# A nanobody against a glutaredoxin domain from Anaerofustis

The surface covered by this nanobody consisted of several helical stretches and adjoining loops of a glutaredoxin domain-containing protein from Anaerofustis. Acidic side chains and lysines lay there beside leucines and isoleucines, offering both hydrogen-bond partners and nonpolar patches.

Target sequence: MKVTIYGMHKCINCRETMELFDSKKISYDFIEITDSTTTMKEFLKYRDNEKLFEEVKKENKIGIPFFVFEDGFKTLDIDKAINVIENN

Starting nanobody: QVQLVESGGGLVQAGGSLRLSCAASGSISSSSNMGWYRQAPGKQRELVATIYSGGYTLYADSVKGRFTISRDNAKNTVYLQMNSLKPEDTAVYYCRHYSRYGDDTDPYWGQGTQVTVSS

Computed backbone of the complex, before any changes:
């Protein structure tokens, strides 16, 4: 199952996630949200509209890494992302 | 703010064991990720192990099978059990605290504890 990760290479949590996914041979696309205004707007569309970002916004956090799966499942939680990948 | 206090470092012969502890205090969320990095002289800090808030663990390839990360949430303490130590494990070991929500930019680091493995 393929997953898209929105994040930043400067974010340590994002780098650890990529190291983990690489070590588990998990296929993913990484979108560096600071690459362009287009990638930033794409991320902000989720952050502004998805309920799962409610607590993120209250705490003045960015909300990365952010995981989007091909089937439409979305999460901020690496544990949940791994569980979906390992259990299909 | 979060304060991190590492302990348990020391001098040990190759093949020996050490157990590192890191107590976290201050504005600590029970749903944080915690981990260990190490830095040898003249090298960049490198990941050793992370334990995520849901219990998943990540290890560097160089330590898999030898090191075990665990945590005691009641004490806000993370542990690193280091077995079968090698001279290349010699480094300052730093505890690190992460935001659960995959944030971001400025990790909290402890002051570090020296581990020296003699041949």
């Amino acid at each position: 199952m393929k997953v898209t990760i929105y994040g930043m290479h400067k974010c340590i949590n994002c780098r650890e996630t990529m190291e983990l996914f690489d070590s588990k041979k998990i296929s993913y696309d990484f979108i560096e949200i600071t690459d362009s205004t287009t990638t930033m707007k794409e991320f902000l569309k989720y952050r502004d509209n998805e309920k799962l970002f409610e607590e993120v916004k209250k705490e003045n956090k960015i909300g990365i890494p952010f995981f989007v799966f091909e089937d439409g499942f979305k999460t901020l939680d690496i544990d949940k992302a791994i569980n979906v990948i390992e259990n299909n | 703010q979060v304060q991190l206090v590492e302990s348990g470092g020391g001098l040990v012969q190759a093949g020996g064991s050490l157990r590192l502890s890191c107590a976290a205090s201050g504005s600590i969320s029970s749903s944080s990720n915690m981990g260990w990095y190490r830095q040898a002289p003249g090298k960049q800090r490198e990941l050793v192990a992370t334990i995520y808030s849901g219990g998943y663990t990540l290890y560097a390839d160089s330590v898999k099978g030898r090191f075990t990360i665990s945590r005691d949430n009641a004490k806000n303490t993370v542990y690193l059990q280091m077995n079968s130590l090698k001279p290349e494990d010699t480094a300052v070991y730093y505890c690190r605290h992460y935001s659960r929500y995959g944030d971001d930019t400025d990790p909290y680091w402890g002051q570090g504890t020296q581990v020296t493995v003699s041949s």

All structures and binding outcomes here were predicted by computation, and none was measured in an experiment. Residues are numbered sequentially along each chain, without an antibody scheme.

At the outset, nanobody Tyr37, Thr50, Tyr52 and Tyr98 formed hydrogen bonds with Glu16 on a target helix. The CDR2 loop also reached target Leu20, Lys24, Ile78, Asp79 and Ile82, while CDR3 spanned target Ile12, Asn13, Val56 and the loop from Lys61 to Ile64. Each candidate was made from the best design so far, called the parent sequence, and compared with it.

## Candidate 1: D104N and P107Y

With D104N and P107Y in CDR3, the nanobody was less likely to bind, by the model. Asp104 had only grazed the target, whereas Asn104 hydrogen-bonded to the backbone of target Lys10 and Ile12 and rested against Cys11. Tyr107, like the proline before it, lay on target Ile12. The added contacts did not explain the decline, and the pair was dropped.

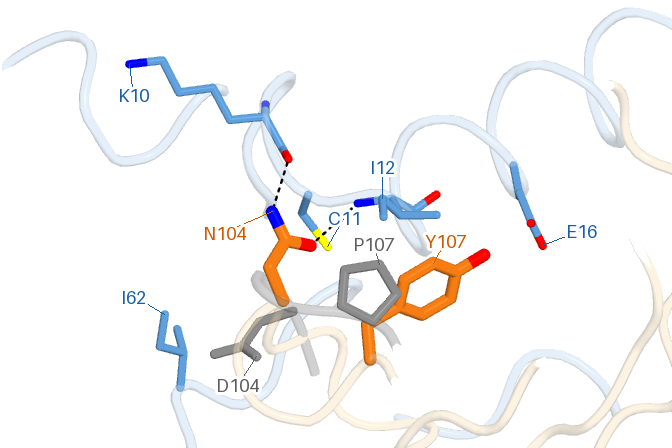
D104N and P107Y are shown near target Lys10, Cys11 and Ile12, with old side chains gray, new ones orange and target residues blue. The close-ups each come from a single predicted structure, whose polar contacts are dashed; some don't hold up in repeat predictions, and the text doesn't count them.

## Candidate 2: Y52N and G102E

Combining Y52N in CDR2 with G102E in CDR3 made predicted binding far less likely. Tyr52 had bonded to target Glu16 and covered Ile78, and Gly102 had skimmed target Asn13 and Ile64. The candidate could not be placed reliably on the target. Either the missing ring or crowding at the former glycine might have been responsible.

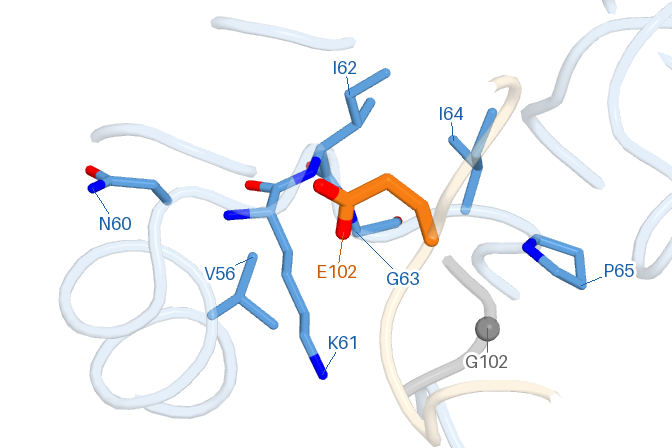
G102E is laid onto the parent's pose near target Lys61, Ile62 and Ile64.

## Candidate 3: Y52F and D104I

Y52F and D104I left the modelled likelihood of binding about the same. Without a hydroxyl, Phe52 lost the hydrogen bond to target Glu16, but its ring lay against Glu16, Leu20 and Ile78. Ile104 met target Lys10 and Cys11. The hydroxyl therefore seemed dispensable, though the parent sequence was retained.

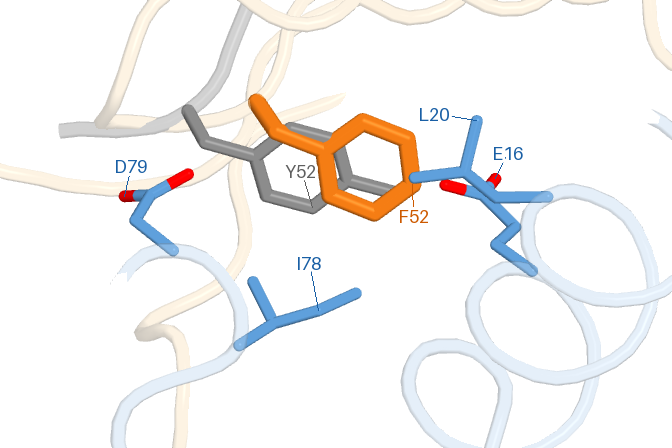
Y52F is shown among target Glu16, Leu20, Ile78 and Asp79.

## Candidate 4: G54S and D104S

The model found the candidate bearing G54S and D104S about as likely to bind as its parent. In CDR2, Ser54 kept the glycine's backbone hydrogen bond to target Asp79 and added one from its side chain. Ser104 settled against target Cys11 and Ile12. New polar contacts often just replace bonds to water, which may be why no advantage followed.

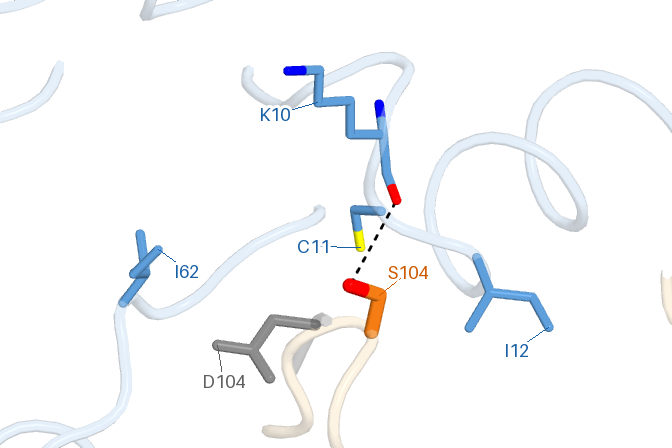
D104S is shown beside target Lys10, Cys11 and Ile12.

## Candidate 5: Y52G and L58Y

The CDR2 replacements Y52G and L58Y gave a nanobody far less likely to bind, by the model. No dependable complex emerged. Glycine removed the ring that had covered target Ile78, while tyrosine added bulk where Leu58 had met target Leu20. Their effects could not be separated.

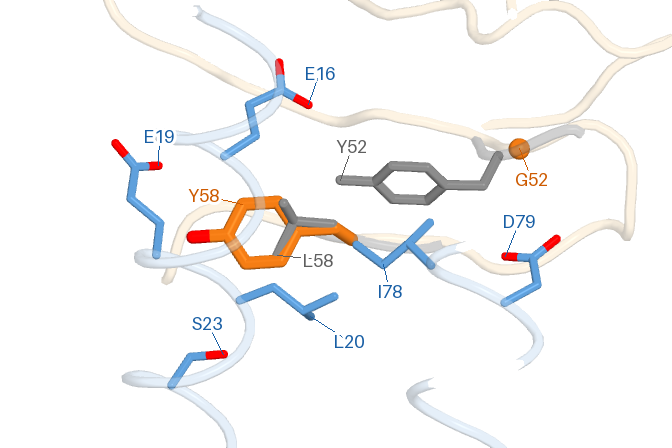
Y52G and L58Y are superimposed on the parent's pose near target Glu16, Leu20 and Ile78.

## Candidate 6: Y52N and Y56D

Binding became far less likely in the model with Y52N and Y56D, and the nanobody's placement was uncertain. In the parent, Tyr52 had lain on target Ile78, and Tyr56 on target Lys24 and Ile82. Short polar side chains were probably poor substitutes for rings over this largely aliphatic surface.

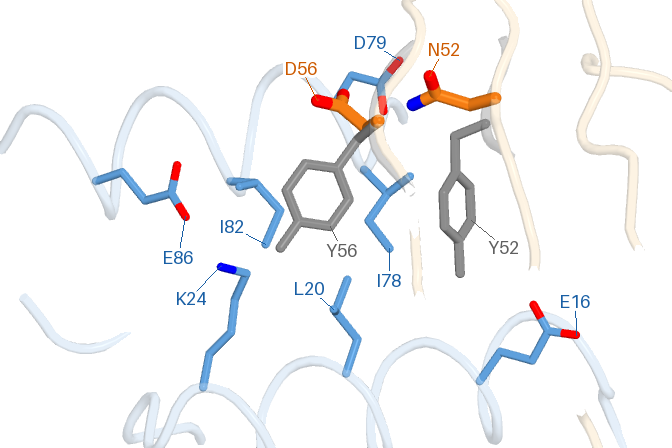
Y52N and Y56D are laid onto the parent's pose near target Lys24, Ile78 and Ile82.

## Candidate 7: Y52F and D104M

Pairing Y52F with D104M made no appreciable difference to the predicted chance of binding. Phe52 again exchanged a hydrogen bond for nonpolar contact across target Glu16, Leu20 and Ile78. Met104 reached target Met8 and Lys10, while nanobody Leu58 lost touch with target Leu20. Position 104 appeared to accept nonpolar side chains without profiting from them.

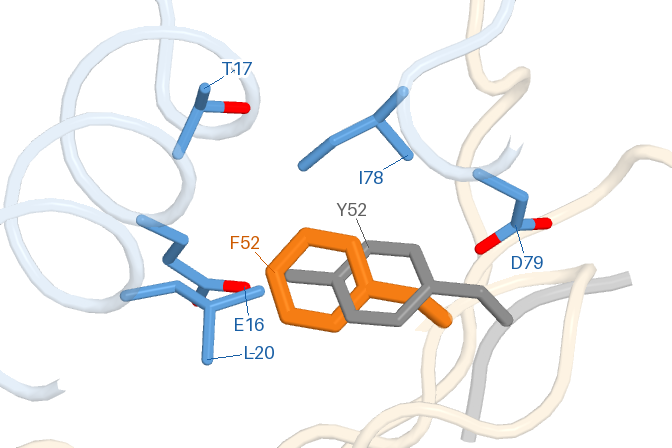
Y52F is shown with target Glu16, Thr17, Leu20 and Ile78.

## Candidate 8: D103L

With D103L alone in CDR3, the nanobody was about equally likely to bind, by the model. Leu103 stayed against target Lys61 but lost the aspartate residue's hydrogen bonds to the backbone of target Ile62 and Ile64. Nanobody Trp109 also took over from Arg96 on target Ile12. Those bonds were apparently expendable in this setting, and the starting design remained the parent sequence.

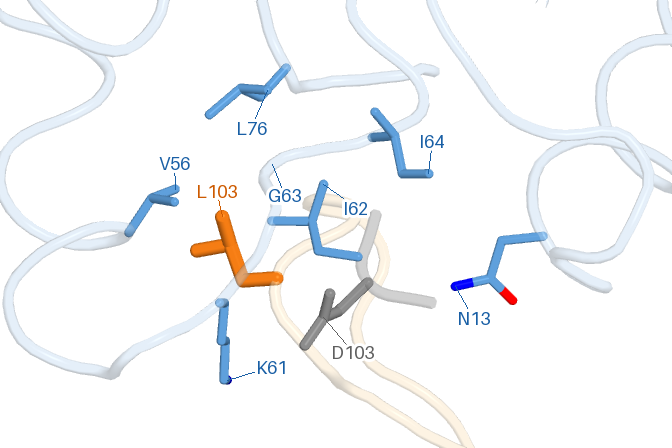
D103L is shown beside the target loop from Lys61 to Ile64.

## Candidate 9: Y98W and P107A

The CDR3 replacements Y98W and P107A made the nanobody far more likely to bind, by the model. Tyr98 had touched target Asn13 and bonded to Glu16, whereas Trp98 both lay against Asn13 and hydrogen-bonded to it. Ala107 gave up the proline's contact with target Ile12.

Elsewhere, framework Tyr37 and Leu47 closed against target Glu16, and nanobody Asp104 against target Cys11, although nanobody Tyr52 lost its bond to Glu16. The indole, offering a broad face and a hydrogen-bond donor, plausibly suited Asn13, but removing proline might also have let the loop settle. Both replacements entered the parent sequence.

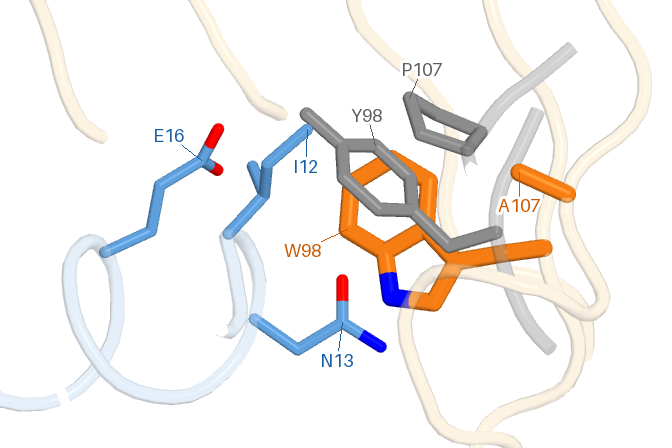
Y98W and P107A are shown near target Ile12, Asn13 and Glu16.

## Candidate 10: G102Y and D103Y

Introduced into the new parent, G102Y and D103Y made modelled binding far less likely. The Gly102 backbone had bonded to target Asn13, and Asp103 to the backbone of target Ile62. No trustworthy arrangement was found for the candidate, perhaps because adjacent rings could not fit where CDR3 ran so close to the target.

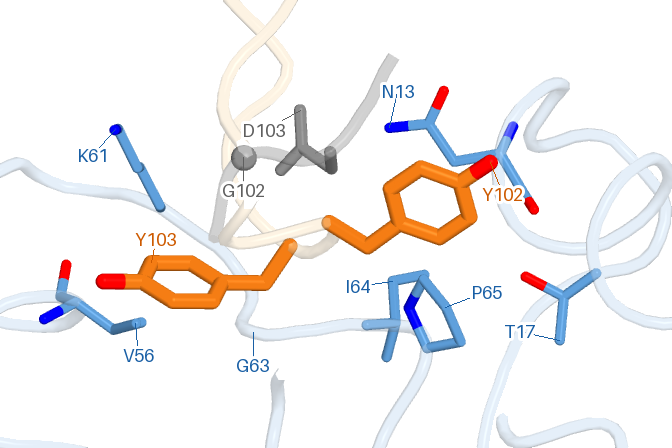
G102Y and D103Y are overlaid on the parent's pose near target Asn13, Lys61 and Ile64.

## Candidate 11: S53P and G102S

The candidate with S53P and G102S was far less likely to bind, according to the model. In CDR2, Pro53 touched target Asp79 but lacked the serine's hydrogen bond to it. Ser102 preserved the backbone bond to target Asn13. Nanobody Tyr101 gained contact with target Val56 and Lys61, while Tyr37 lost its close fit against target Glu16. The missing bond or altered backbone preferences might have accounted for the decline.

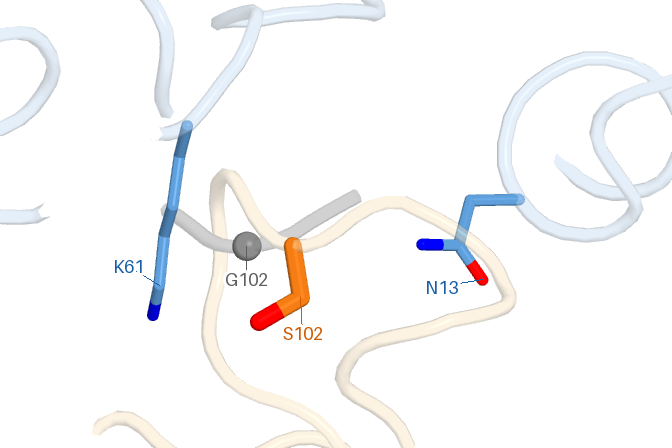
G102S is shown with target Asn13 and Lys61.

## Candidate 12: G55I and Y101R

G55I in CDR2 and Y101R in CDR3 sharply lowered the predicted likelihood of binding. Gly55 had only brushed target Asp79, and Tyr101 had rested on target Leu76. Without a reliable structure the cause stayed uncertain: branching might have strained CDR2, or a charge might have suited the leucine poorly.

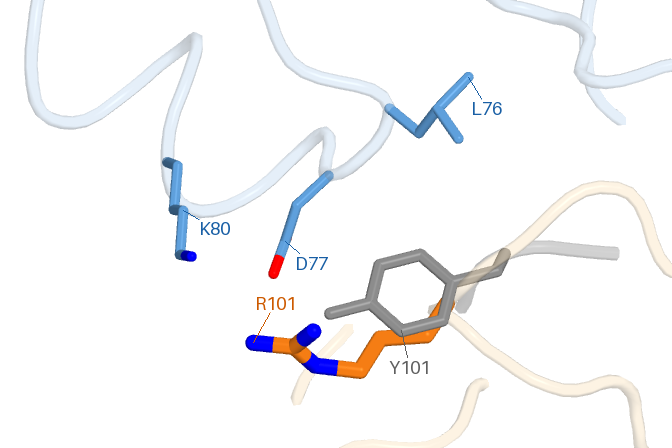
Y101R is laid onto the parent's pose near target Leu76, Asp77 and Lys80.

## Candidate 13: G55T and D103E

By the model, G55T with D103E left the nanobody far less likely to bind, and its position on the target was unresolved. Threonine put a branched side chain on the former glycine near target Asp79. Glutamate kept the charge of Asp103 but lengthened the side chain that had bonded to the backbone of target Ile62. Either could have disturbed its loop.

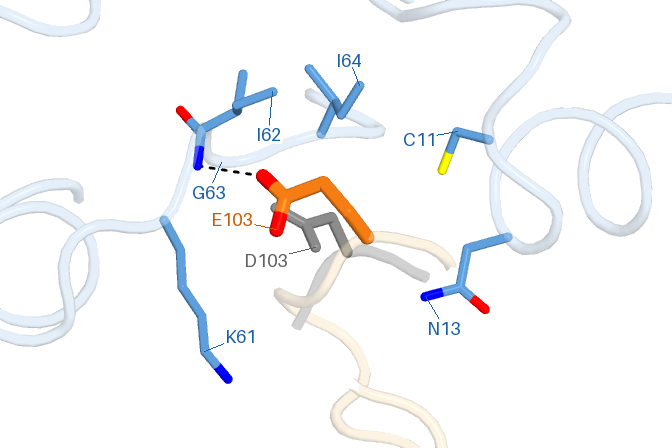
D103E is shown near target Asn13, Lys61, Ile62 and Ile64.

## Candidate 14: R100N

The single CDR3 replacement R100N made binding more likely in the model. Arg100 had formed a salt bridge with target Asp77, whereas Asn100 hydrogen-bonded to that residue and sat closely against it. A salt bridge between nanobody Asp106 and target Lys61 also disappeared. Exposed ion pairs often contribute little, and the short amide may have fitted at less cost than a flexible arginine. R100N was carried forward.

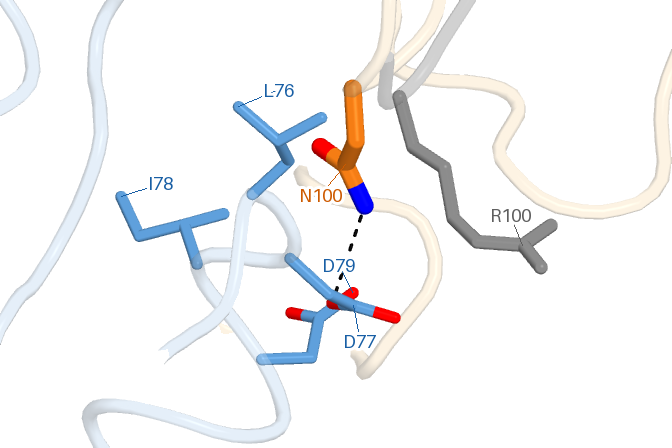
R100N is shown beside target Leu76, Asp77, Ile78 and Asp79.

## Candidate 15: R96Y and D104Y

R96Y and D104Y, both in CDR3, produced a candidate predicted to be far less likely to bind. Arg96 had lain along target Ile12 and bonded to Asn13, but Tyr96 engaged Glu16 instead. Tyr104 kept the aspartate's contact with target Cys11 and lost that with Ile12. Nanobody Leu47 and Leu58 also withdrew from target Glu16. Gains elsewhere, including the restored salt bridge to target Lys61, apparently did not compensate.

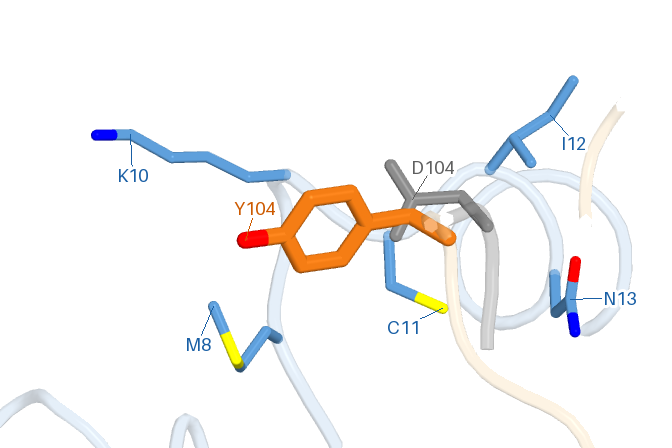
D104Y is shown near target Lys10, Cys11, Ile12 and Asn13.

## Candidate 16: L58T and D103E

The modelled chance of binding fell steeply with L58T and D103E. Leu58 had spanned target Glu16, Glu19 and Leu20, while the smaller Thr58 reached only Leu20. Glu103 met target Lys61 and bonded to the Ile62 backbone, where this parent's Asp103 made only glancing contact. Although CDR2 gained hydrogen bonds elsewhere, nanobody Thr50 and Asn100 lost theirs to target Glu16 and Asp77, respectively. Poorer enclosure of Glu16 was a plausible cause.

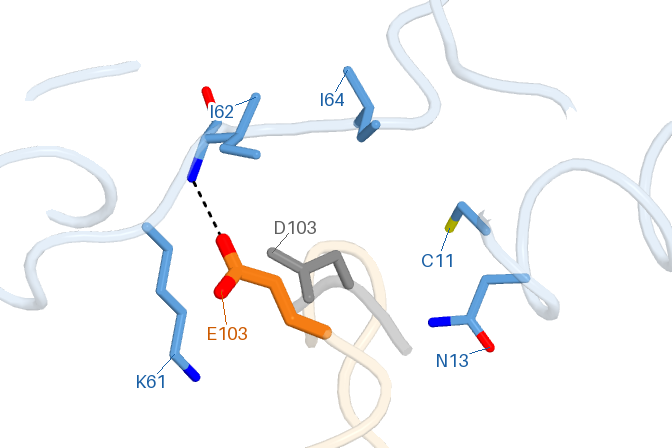
D103E is shown with target Cys11, Asn13, Lys61 and Ile62.

## Candidate 17: Y56H and Y101L

With Y56H in CDR2 and Y101L in CDR3, the nanobody was more likely to bind, by the model. His56 kept the tyrosine's contacts with target Lys24 and Ile82 but hydrogen-bonded to Lys24 instead of Glu86. Leu101 lay against target Glu55 and Val56, whereas Tyr101 had rested on Leu76. Either the new bond or the aliphatic pairing with valine could have helped, and both replacements were kept.

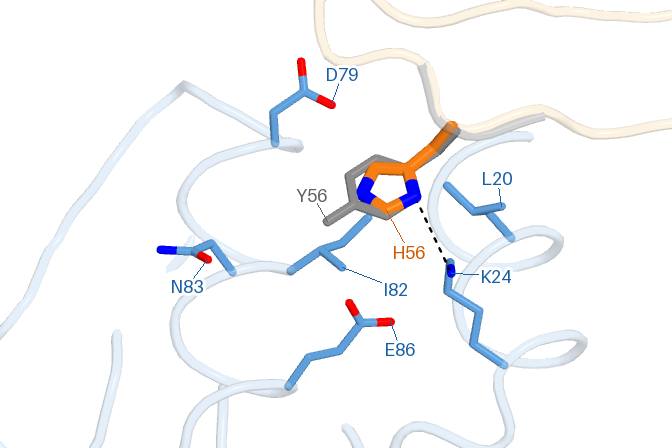
Y56H is shown near target Lys24, Ile82 and Glu86.

## The resulting design

Candidate 17 was the best design overall. It carried Y56H, Y98W, R100N, Y101L and P107A, and the model found it far more likely to bind than the starting nanobody, with a confidently predicted interface.

Final sequence: QVQLVESGGGLVQAGGSLRLSCAASGSISSSSNMGWYRQAPGKQRELVATIYSGGHTLYADSVKGRFTISRDNAKNTVYLQMNSLKPEDTAVYYCRHWSNLGDDTDAYWGQGTQVTVSS

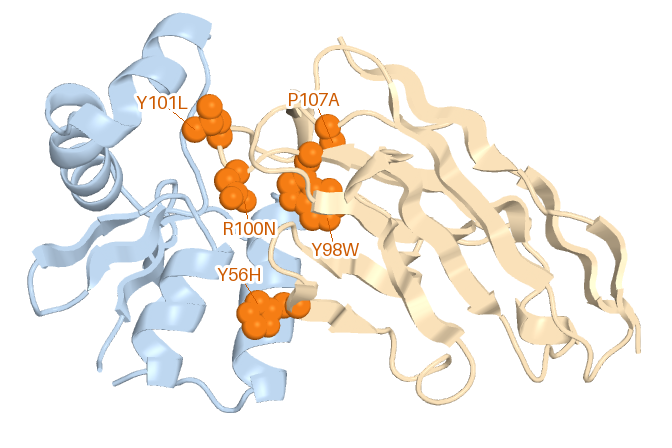
The whole final complex is shown with the target pale blue, the nanobody pale orange and the side chains that differ from the start as orange spheres.

## What the predictions favored for this target

The predictions favored surrounding target Glu16 with hydroxyls from nanobody Tyr37 and Thr50 and aliphatic side chains from Leu47 and Leu58. Over target Leu20 and Ile78, nanobody position 52 appeared to need an aromatic ring, with or without a hydroxyl. A ring at position 56 covered target Lys24 and Ile82, and the Gly54 backbone bonded to target Asp79.

In CDR3, the favored arrangement gathered Arg96, Trp98 and the Gly102 backbone around target Asn13, the largest gain having come when Trp98 and Ala107 arrived together. Asparagine at position 100 was preferred to arginine opposite target Asp77. Leu101, introduced alongside His56, supplied a nonpolar partner for target Val56.

The predictions argued against removing the ring at nanobody position 52 or replacing Gly55, Gly102, Leu58 or Arg96, although each was tested only alongside another replacement. Extra contacts at position 104 brought no evident benefit. Overall, the model seemed to favor a close fit around target Asn13 and Glu16, with the nanobody's loop glycines preserved, over simply adding hydrogen bonds or opposing charges.